The target was Protein PHLOEM PROTEIN 2-LIKE A1-like from Cucumis melo.

Target sequence: MAMFKEITWLEAHGKIRQHMLSSTLTYDVLFELLIKPYVTGFIKPTTFALTFPKAAKVVIKENLESRPRSIWFTIKVGEIKVEDKHDCDSDKEYEFSMYNHSEDRKSGLIFKGIHIRPKQPSYGSSS

Starting minibinder sequence: MNENEVFPLPITIRRPDGGTLVAILYYRRDGNEWVQSRMELYDADRKKLLRASSPDDPIEIVN

Folding the sequences together gives this model.
């Protein structure tokens, strides 16, 4: 996991390749984060986004300084269901990103990683 | 899908000076799910492993 310290330009992004996903499932995409008690510089909202191959985009803005400290939490940026199965010559990409380009010096955010997991039915765990 | 498959997911971390770092998330297949197992940090310009993360010690990213 990674901790940001005195960063004035926070930006992290990556790409999920379509061939890594089952076409029979819908996947949740979530950032997993922790806010340290000494958090500073996140007074402006941090943007989390998921960009789809057709240029559609889900955008979530979070005030990370208002989040509970010292506990792991997730931010769901969207769901992926594979489309265009008939376009077999291309491997579509889904871009996820987290950014805060404010000039404030930012510390106290821990980024654990990205969860890519099947969306479960609401009643699948009735025990 | 193959339950023994390991999948690397590179994440680009952009720095204020225009440089980049690459964090590689490693996933293992567990049934229908990709489970993250570890993160490694590379200096993209050197393609050098800077540090592997441990559960108790996060990798620091600074200006």
């Amino acid at each position: 996991m990674a901790m940001f310290k005195e960063i004035t330009w926070l930006e992290a992004h990556g790409k999920i390749r379509q061939h890594m996903l089952s076409s029979t499932l819908t996947y949740d995409v979530l950032f997993e984060l922790l806010i340290k008690p000494y958090v500073t510089g996140f007074i402006k909202p941090t943007t989390f986004a998921l960009t789809f191959p057709k240029a559609a985009k889900v955008v979530i803005k979070e005030n990370l300084e208002s989040r509970p400290r010292s506990i792991w939490f997730t931010i769901k940026v969207g769901e992926i269901k594979v489309e265009d199965k008939h376009d077999c010559d291309s491997d579509k990409e889904y871009e996820f990103s987290m950014y805060n380009h404010s000039e404030d010096r930012k510390s106290g955010l821990i980024f654990k990683g990205i969860h890519i997991r099947p969306k479960q039915p609401s009643y699948g765990s009735s025990s | 899908m193959n339950e023994n498959e390991v999948f690397p997911l590179p994440i680009t971390i952009r720095r204020p000076d225009g440089g980049t770092l690459v964090a590689i998330l490693y996933y293992r297949r567990d049934g229908n799910e990709w489970v993250q197992s570890r993160m490694e940090l590379y200096d993209a310009d050197r393609k050098k492993l800077l540090r592997a993360s441990s559960p108790d010690d996060p990798i620091e990213i600074v200006n």

All structures and binding effects described here were computed, not measured.

## Trial 1

I11L + I61Y ranked worse in the prediction than the starting design, which stayed the reference. Binder I11, on the first strand, had lain against target A12, H13, F96 and F111. I61, on the last strand, had touched target A2 and F4 and paired with the backbone of M3 and K5. The variant could not be placed reliably, so contacts did not reveal which change hurt.

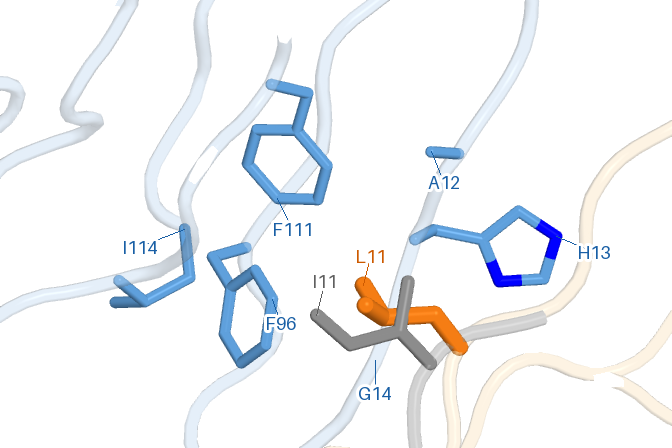
I11L near target A12, H13, F96 and F111, with the old side chain gray, the new one orange and target residues blue. Throughout, dashed lines are the polar contacts of just the one model drawn; the discussion ignores those that don't recur across predictions.

## Trial 2

With F7G + I59G, predicted affinity fell sharply, and both changes were dropped. Binder F7, on the first strand, had covered target M20, while I59, on the last, had formed backbone hydrogen bonds with target M1 and M3. No dependable complex emerged. Glycine removes hydrophobic surface and favors strands poorly, so either site may have suffered.

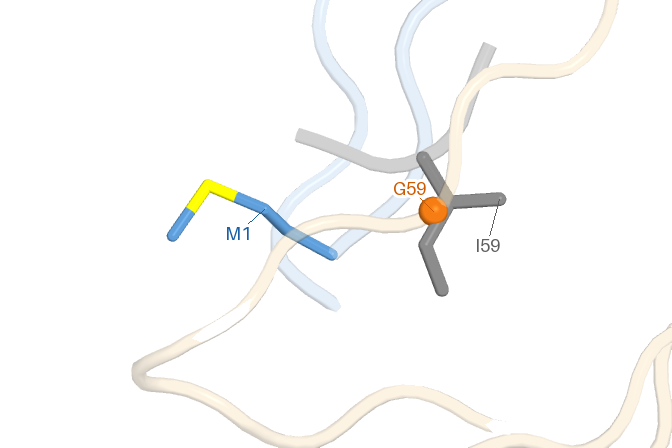
I59G beside target M1.

## Trial 3

F7Y + N32D came out ahead in the prediction and became the reference. Binder Y7 kept the contact with target M20 and added a hydrogen bond to H19. In a loop, binder D32 stayed against target L25 and gained a hydrogen bond from its backbone to target Y27. Binder L9 and W34 also settled against M20. The added contacts may explain the gain, though neither change was isolated.

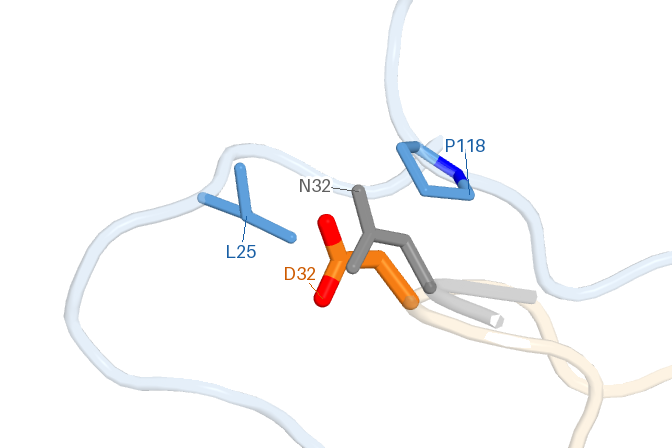
N32D with target L25 and P118.

## Trial 4

T12R + W34F was expected to be a weaker binder and was set aside. On the binder's first strand, R12 met target H13 just as threonine had. On the third, F34 still lay against target M20 and I116 and reached Y27, but lacked tryptophan's hydrogen bonds with M20 and I116. Binder L9 also left M20, and D32 lost its bond to target Y27. The cost could not be assigned to either change.

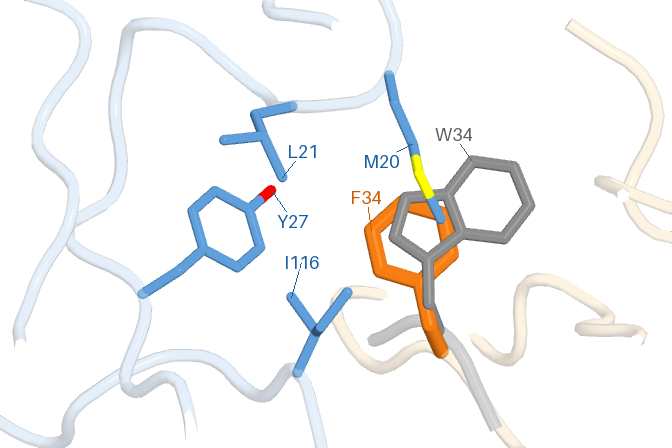
W34F among target M20, L21, Y27 and I116.

## Trial 5

R14K left predicted affinity about the same, and the reference was unchanged. This first-strand position kept its backbone pairing with target E11, and lysine added side-chain contact there, while binder D32 lost its bond to target Y27. Preserving both the charge and the backbone interaction probably made the swap neutral.

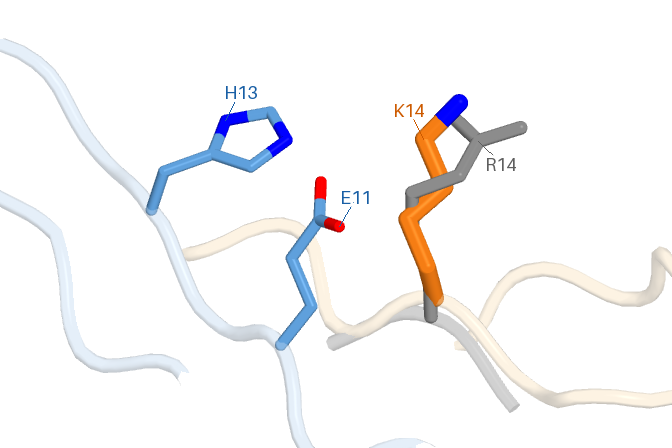
R14K next to target E11 and H13.

## Trial 6

Predicted affinity rose with P10T + I13V, which became the reference. Both first-strand positions had only grazed the target. The binder now shifted: T10 took over from T12 in pairing with the backbone of target H13, and V13 nestled against target F4, I7 and L10. Binder E5 reached target M20, Y7 reached I16 and L9 moved from M20 to H13, while I11 left F96.

Proline has no backbone NH to donate, so replacing it plausibly allowed the new strand alignment, although valine's better fit may have mattered too.

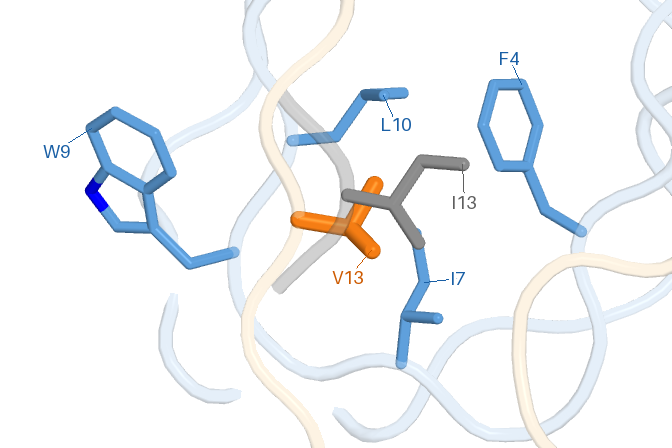
I13V with target F4, I7, W9 and L10, the old binder laid onto the new pose.

## Trial 7

R14Y + E60W ranked far worse in the prediction and was discarded. In the shifted reference, binder R14 had hydrogen-bonded through its backbone to target T8 and W9 and rested against W9. E60, on the last strand, had only skimmed target M3. The variant's placement was too uncertain to show whether either bulky ring was responsible.

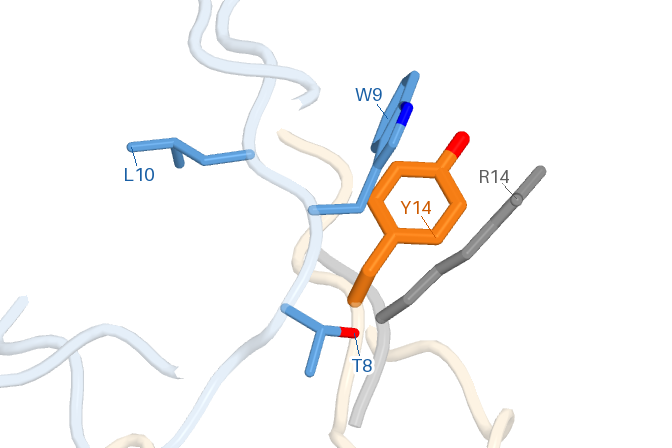
R14Y near target T8, W9 and L10, the variant laid onto the earlier design's pose.

## Trial 8

L9D + I11Y + D32Y + I61V came out far behind in the prediction, and none of it was kept. On the first strand, binder L9 had sat among target A12, H13, F96 and F111, with I11 against F4, A12 and F111. Loop residue D32 had touched target L25 and P118, and I61 had paired with the target's opening strand. No trustworthy arrangement was found. Putting aspartate into a largely nonpolar site was one plausible cost among several.

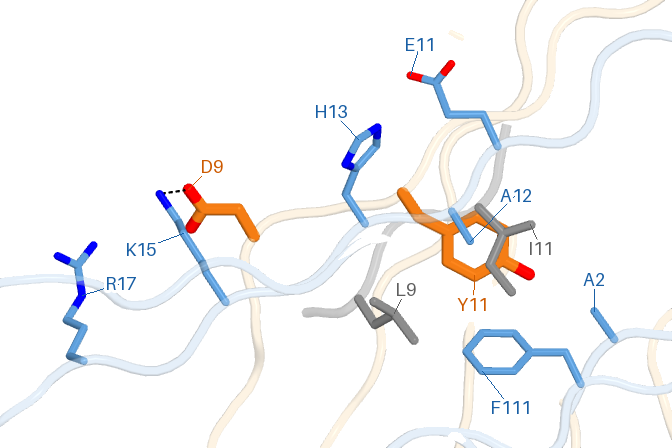
L9D + I11Y with target A2, E11, A12, H13, K15, R17 and F111.

## Trial 9

For L9Y + D57F, predicted affinity fell steeply, so the reference stood. Binder Y9 touched target G14 and F96 but gave up leucine's contacts with A12, H13 and F111. Loop position 57 remained at the fringe of target M1. Binder E33 gained a salt bridge to target R117, while E5 left M20. The loss suggested that tyrosine fitted leucine's site poorly, though it was not tested alone.

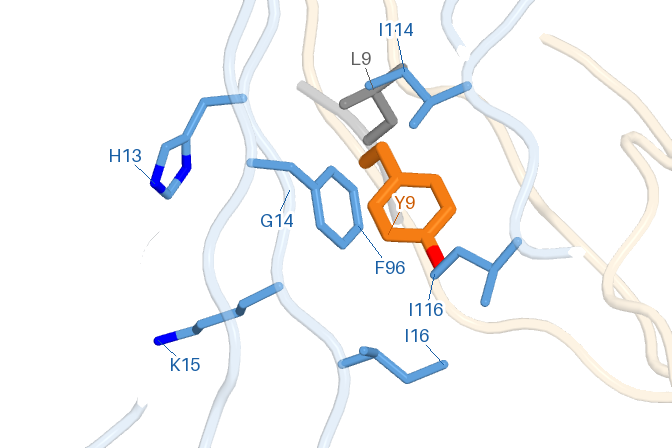
L9Y among target H13, G14, K15, I16, F96, I114 and I116.

## Trial 10

P16K + D32K ranked about level in the prediction and was not adopted. Both sites lay in binder loops. K16 stayed against target R105 and formed a salt bridge with E6, but lost proline's contact with T8. K32 kept target L25 and lost P118, and binder L9 gained target I114. These loops appeared to tolerate lysine, with the salt bridge bringing no net benefit to the pair.

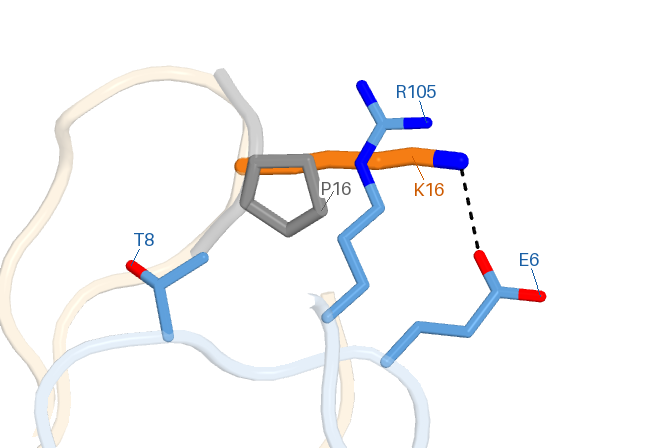
P16K with target E6, T8 and R105.

## Trial 11

W34L + I61P was expected to be a weaker binder than the reference and was dropped. Binder L34 retained target I16 and I116, including the backbone pairing with I116, but lost M20. P61 touched target A2 and M3, without isoleucine's F4 contact or backbone bonds to M3 and K5. Binder V13 also left target L10, and Q36 lost its bond to K112, although L9 gained I114. Proline interrupting the strand pairing was a likely cost, and the smaller side chain at 34 may have contributed.

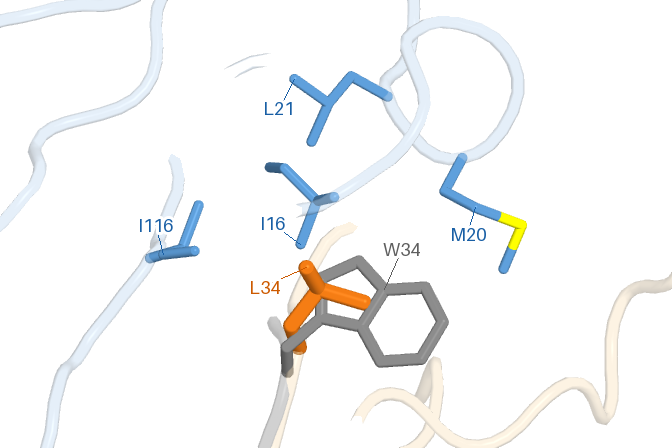
W34L among target I16, M20, L21 and I116.

## Trial 12

L9E + R14E + E33Q + D56N lowered predicted affinity greatly and was not carried forward. The changes removed binder L9 from the site around target F96 and F111, reversed the charge beside target W9, and neutralized third-strand E33 beside target R117. Loop residue D56 had hardly reached target M1. With no reliable model of the complex, the cause stayed open, though a charge at position 9 was again suspect.

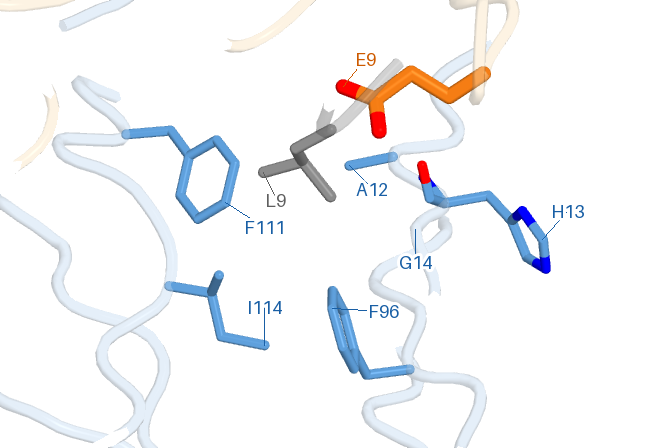
L9E near target A12, H13, G14, F96, F111 and I114, the variant laid onto the earlier design's pose.

## Trial 13

W34F on its own ranked far better in the prediction and became the reference. Binder F34 kept target I16 and I116 and gained L21, while losing tryptophan's hydrogen bonds and its M20 contact. Binder V6 moved against target I16 and M20 as E5 left M20. The smaller ring seemed to suit this hydrophobic patch and may have made room for V6.

The same change had been part of a losing pair in trial 4. Either T12R or the earlier pose could account for that difference.

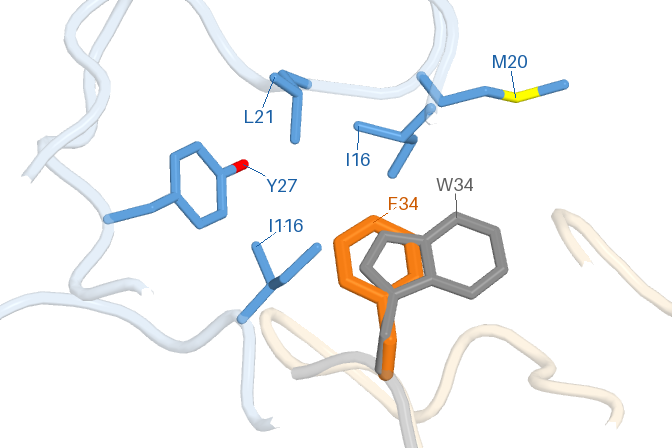
W34F among target I16, M20, L21, Y27 and I116.

## Trial 14

L9R + L25F + D32Q + N63R came out far behind in the prediction and was rejected. Binder R9 touched target F96 and I114 but lost A12, H13 and F111. Second-strand F25 gained contact with target M1, A2, F111 and K112, which leucine had at most brushed. Q32 lost target P118, and terminal R63 lost the backbone pairing with K5 and the contact with E6.

Binder Y7 also swung from target F96 and I116 toward K15 and R17, and V6 left I16. Disruption of this hydrophobic cluster probably outweighed the new contacts.

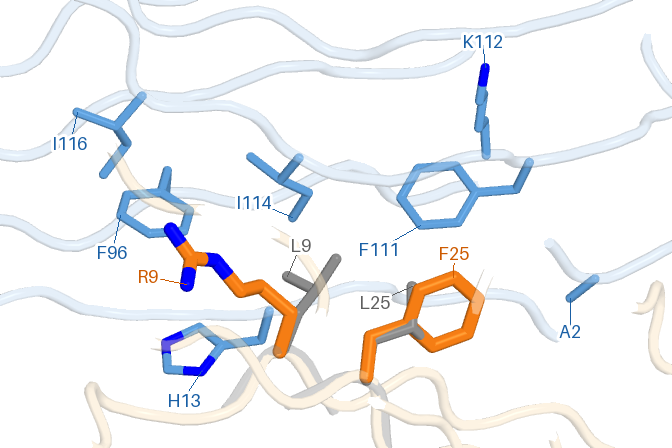
L9R + L25F with target A2, H13, F96, F111, K112, I114 and I116.

## Trial 15

Y7F + R15K + Q36L + P55A was expected to be a stronger binder and became the reference. Binder F7 kept target I16, F96 and I116 and added I114. First-strand K15 and loop residue A55 stayed peripheral, and third-strand L36 gave up glutamine's hydrogen bond to target K112. Binder F34 regained backbone pairing with target I116, while V6 left I16. Since the shift, position 7 had faced nonpolar residues, where shedding a hydroxyl plausibly helped, but no change was isolated.

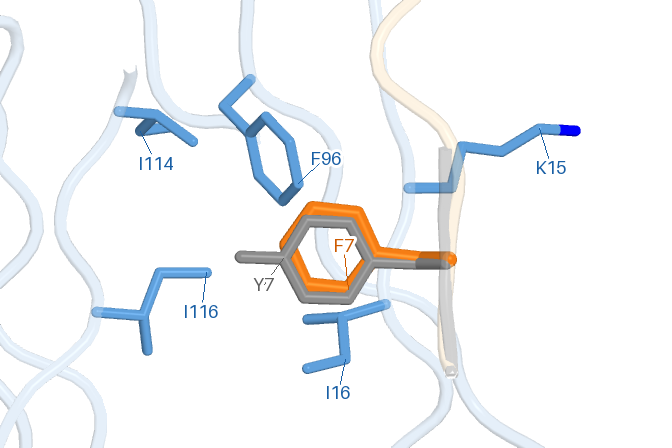
Y7F among target K15, I16, F96, I114 and I116.

## Trial 16

Predicted affinity fell with A23I, and alanine was retained. This second-strand position had made no consistent target contact, and isoleucine only brushed target A2. Binder F7 lost target I114 and gained M20, E5 replaced V6 at M20, and L9 gained I114. The added bulk may have acted indirectly, by nudging the first strand.

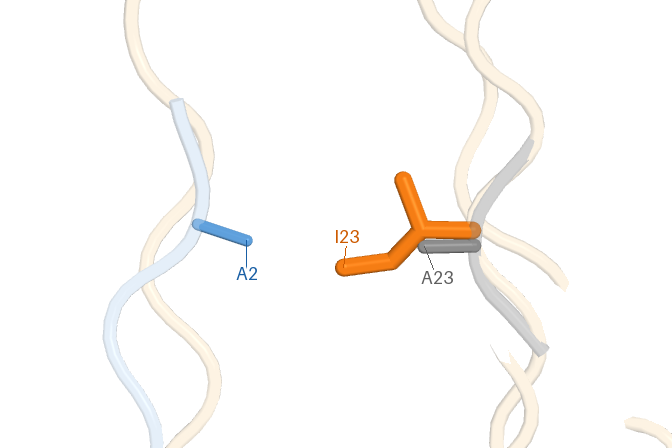
A23I beside target A2.

## What the target wants

The best design came from trial 15 and ranked far better in the prediction than the start, with a confidently modelled interface. It carried P10T + I13V + R15K + N32D + W34F + Q36L + P55A.

Final sequence: MNENEVFPLTITVRKPDGGTLVAILYYRRDGDEFVLSRMELYDADRKKLLRASSADDPIEIVN

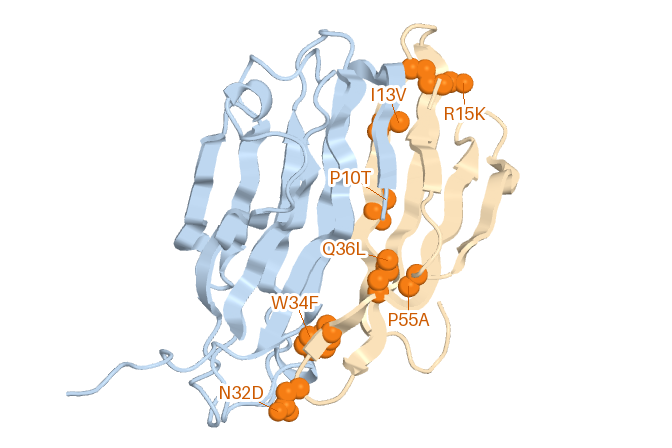
The final complex, with the target pale blue, the binder pale orange and side chains that differ from the start as orange spheres.

The predictions favored a binder that paired with the target's strands. Binder T10, T12 and R14 bonded to the backbone of target H13, E11, W9 and T8. Binder I59, I61 and N63 did so with target M1, M3 and K5, and F34 with I116. These positions appeared to need strand-compatible residues, with proline at 10 or 61 and glycine at 59 best avoided.

Between those pairings, the predictions favored well-fitted hydrophobic side chains. These were phenylalanine at binder 7 against target I16, F96, I114 and I116, leucine at 9 and isoleucine at 11 around A12 and F111, and valine at 13 against F4, I7 and L10. The clearest single gain was phenylalanine over tryptophan at 34 in the shifted pose.

Every variant with a charged residue or tyrosine at binder 9 ranked far worse in the prediction, though each carried other changes. Extra bulk at 23 was also disfavored, while lysine at loop positions 16 and 32 was tolerated without predicted gain.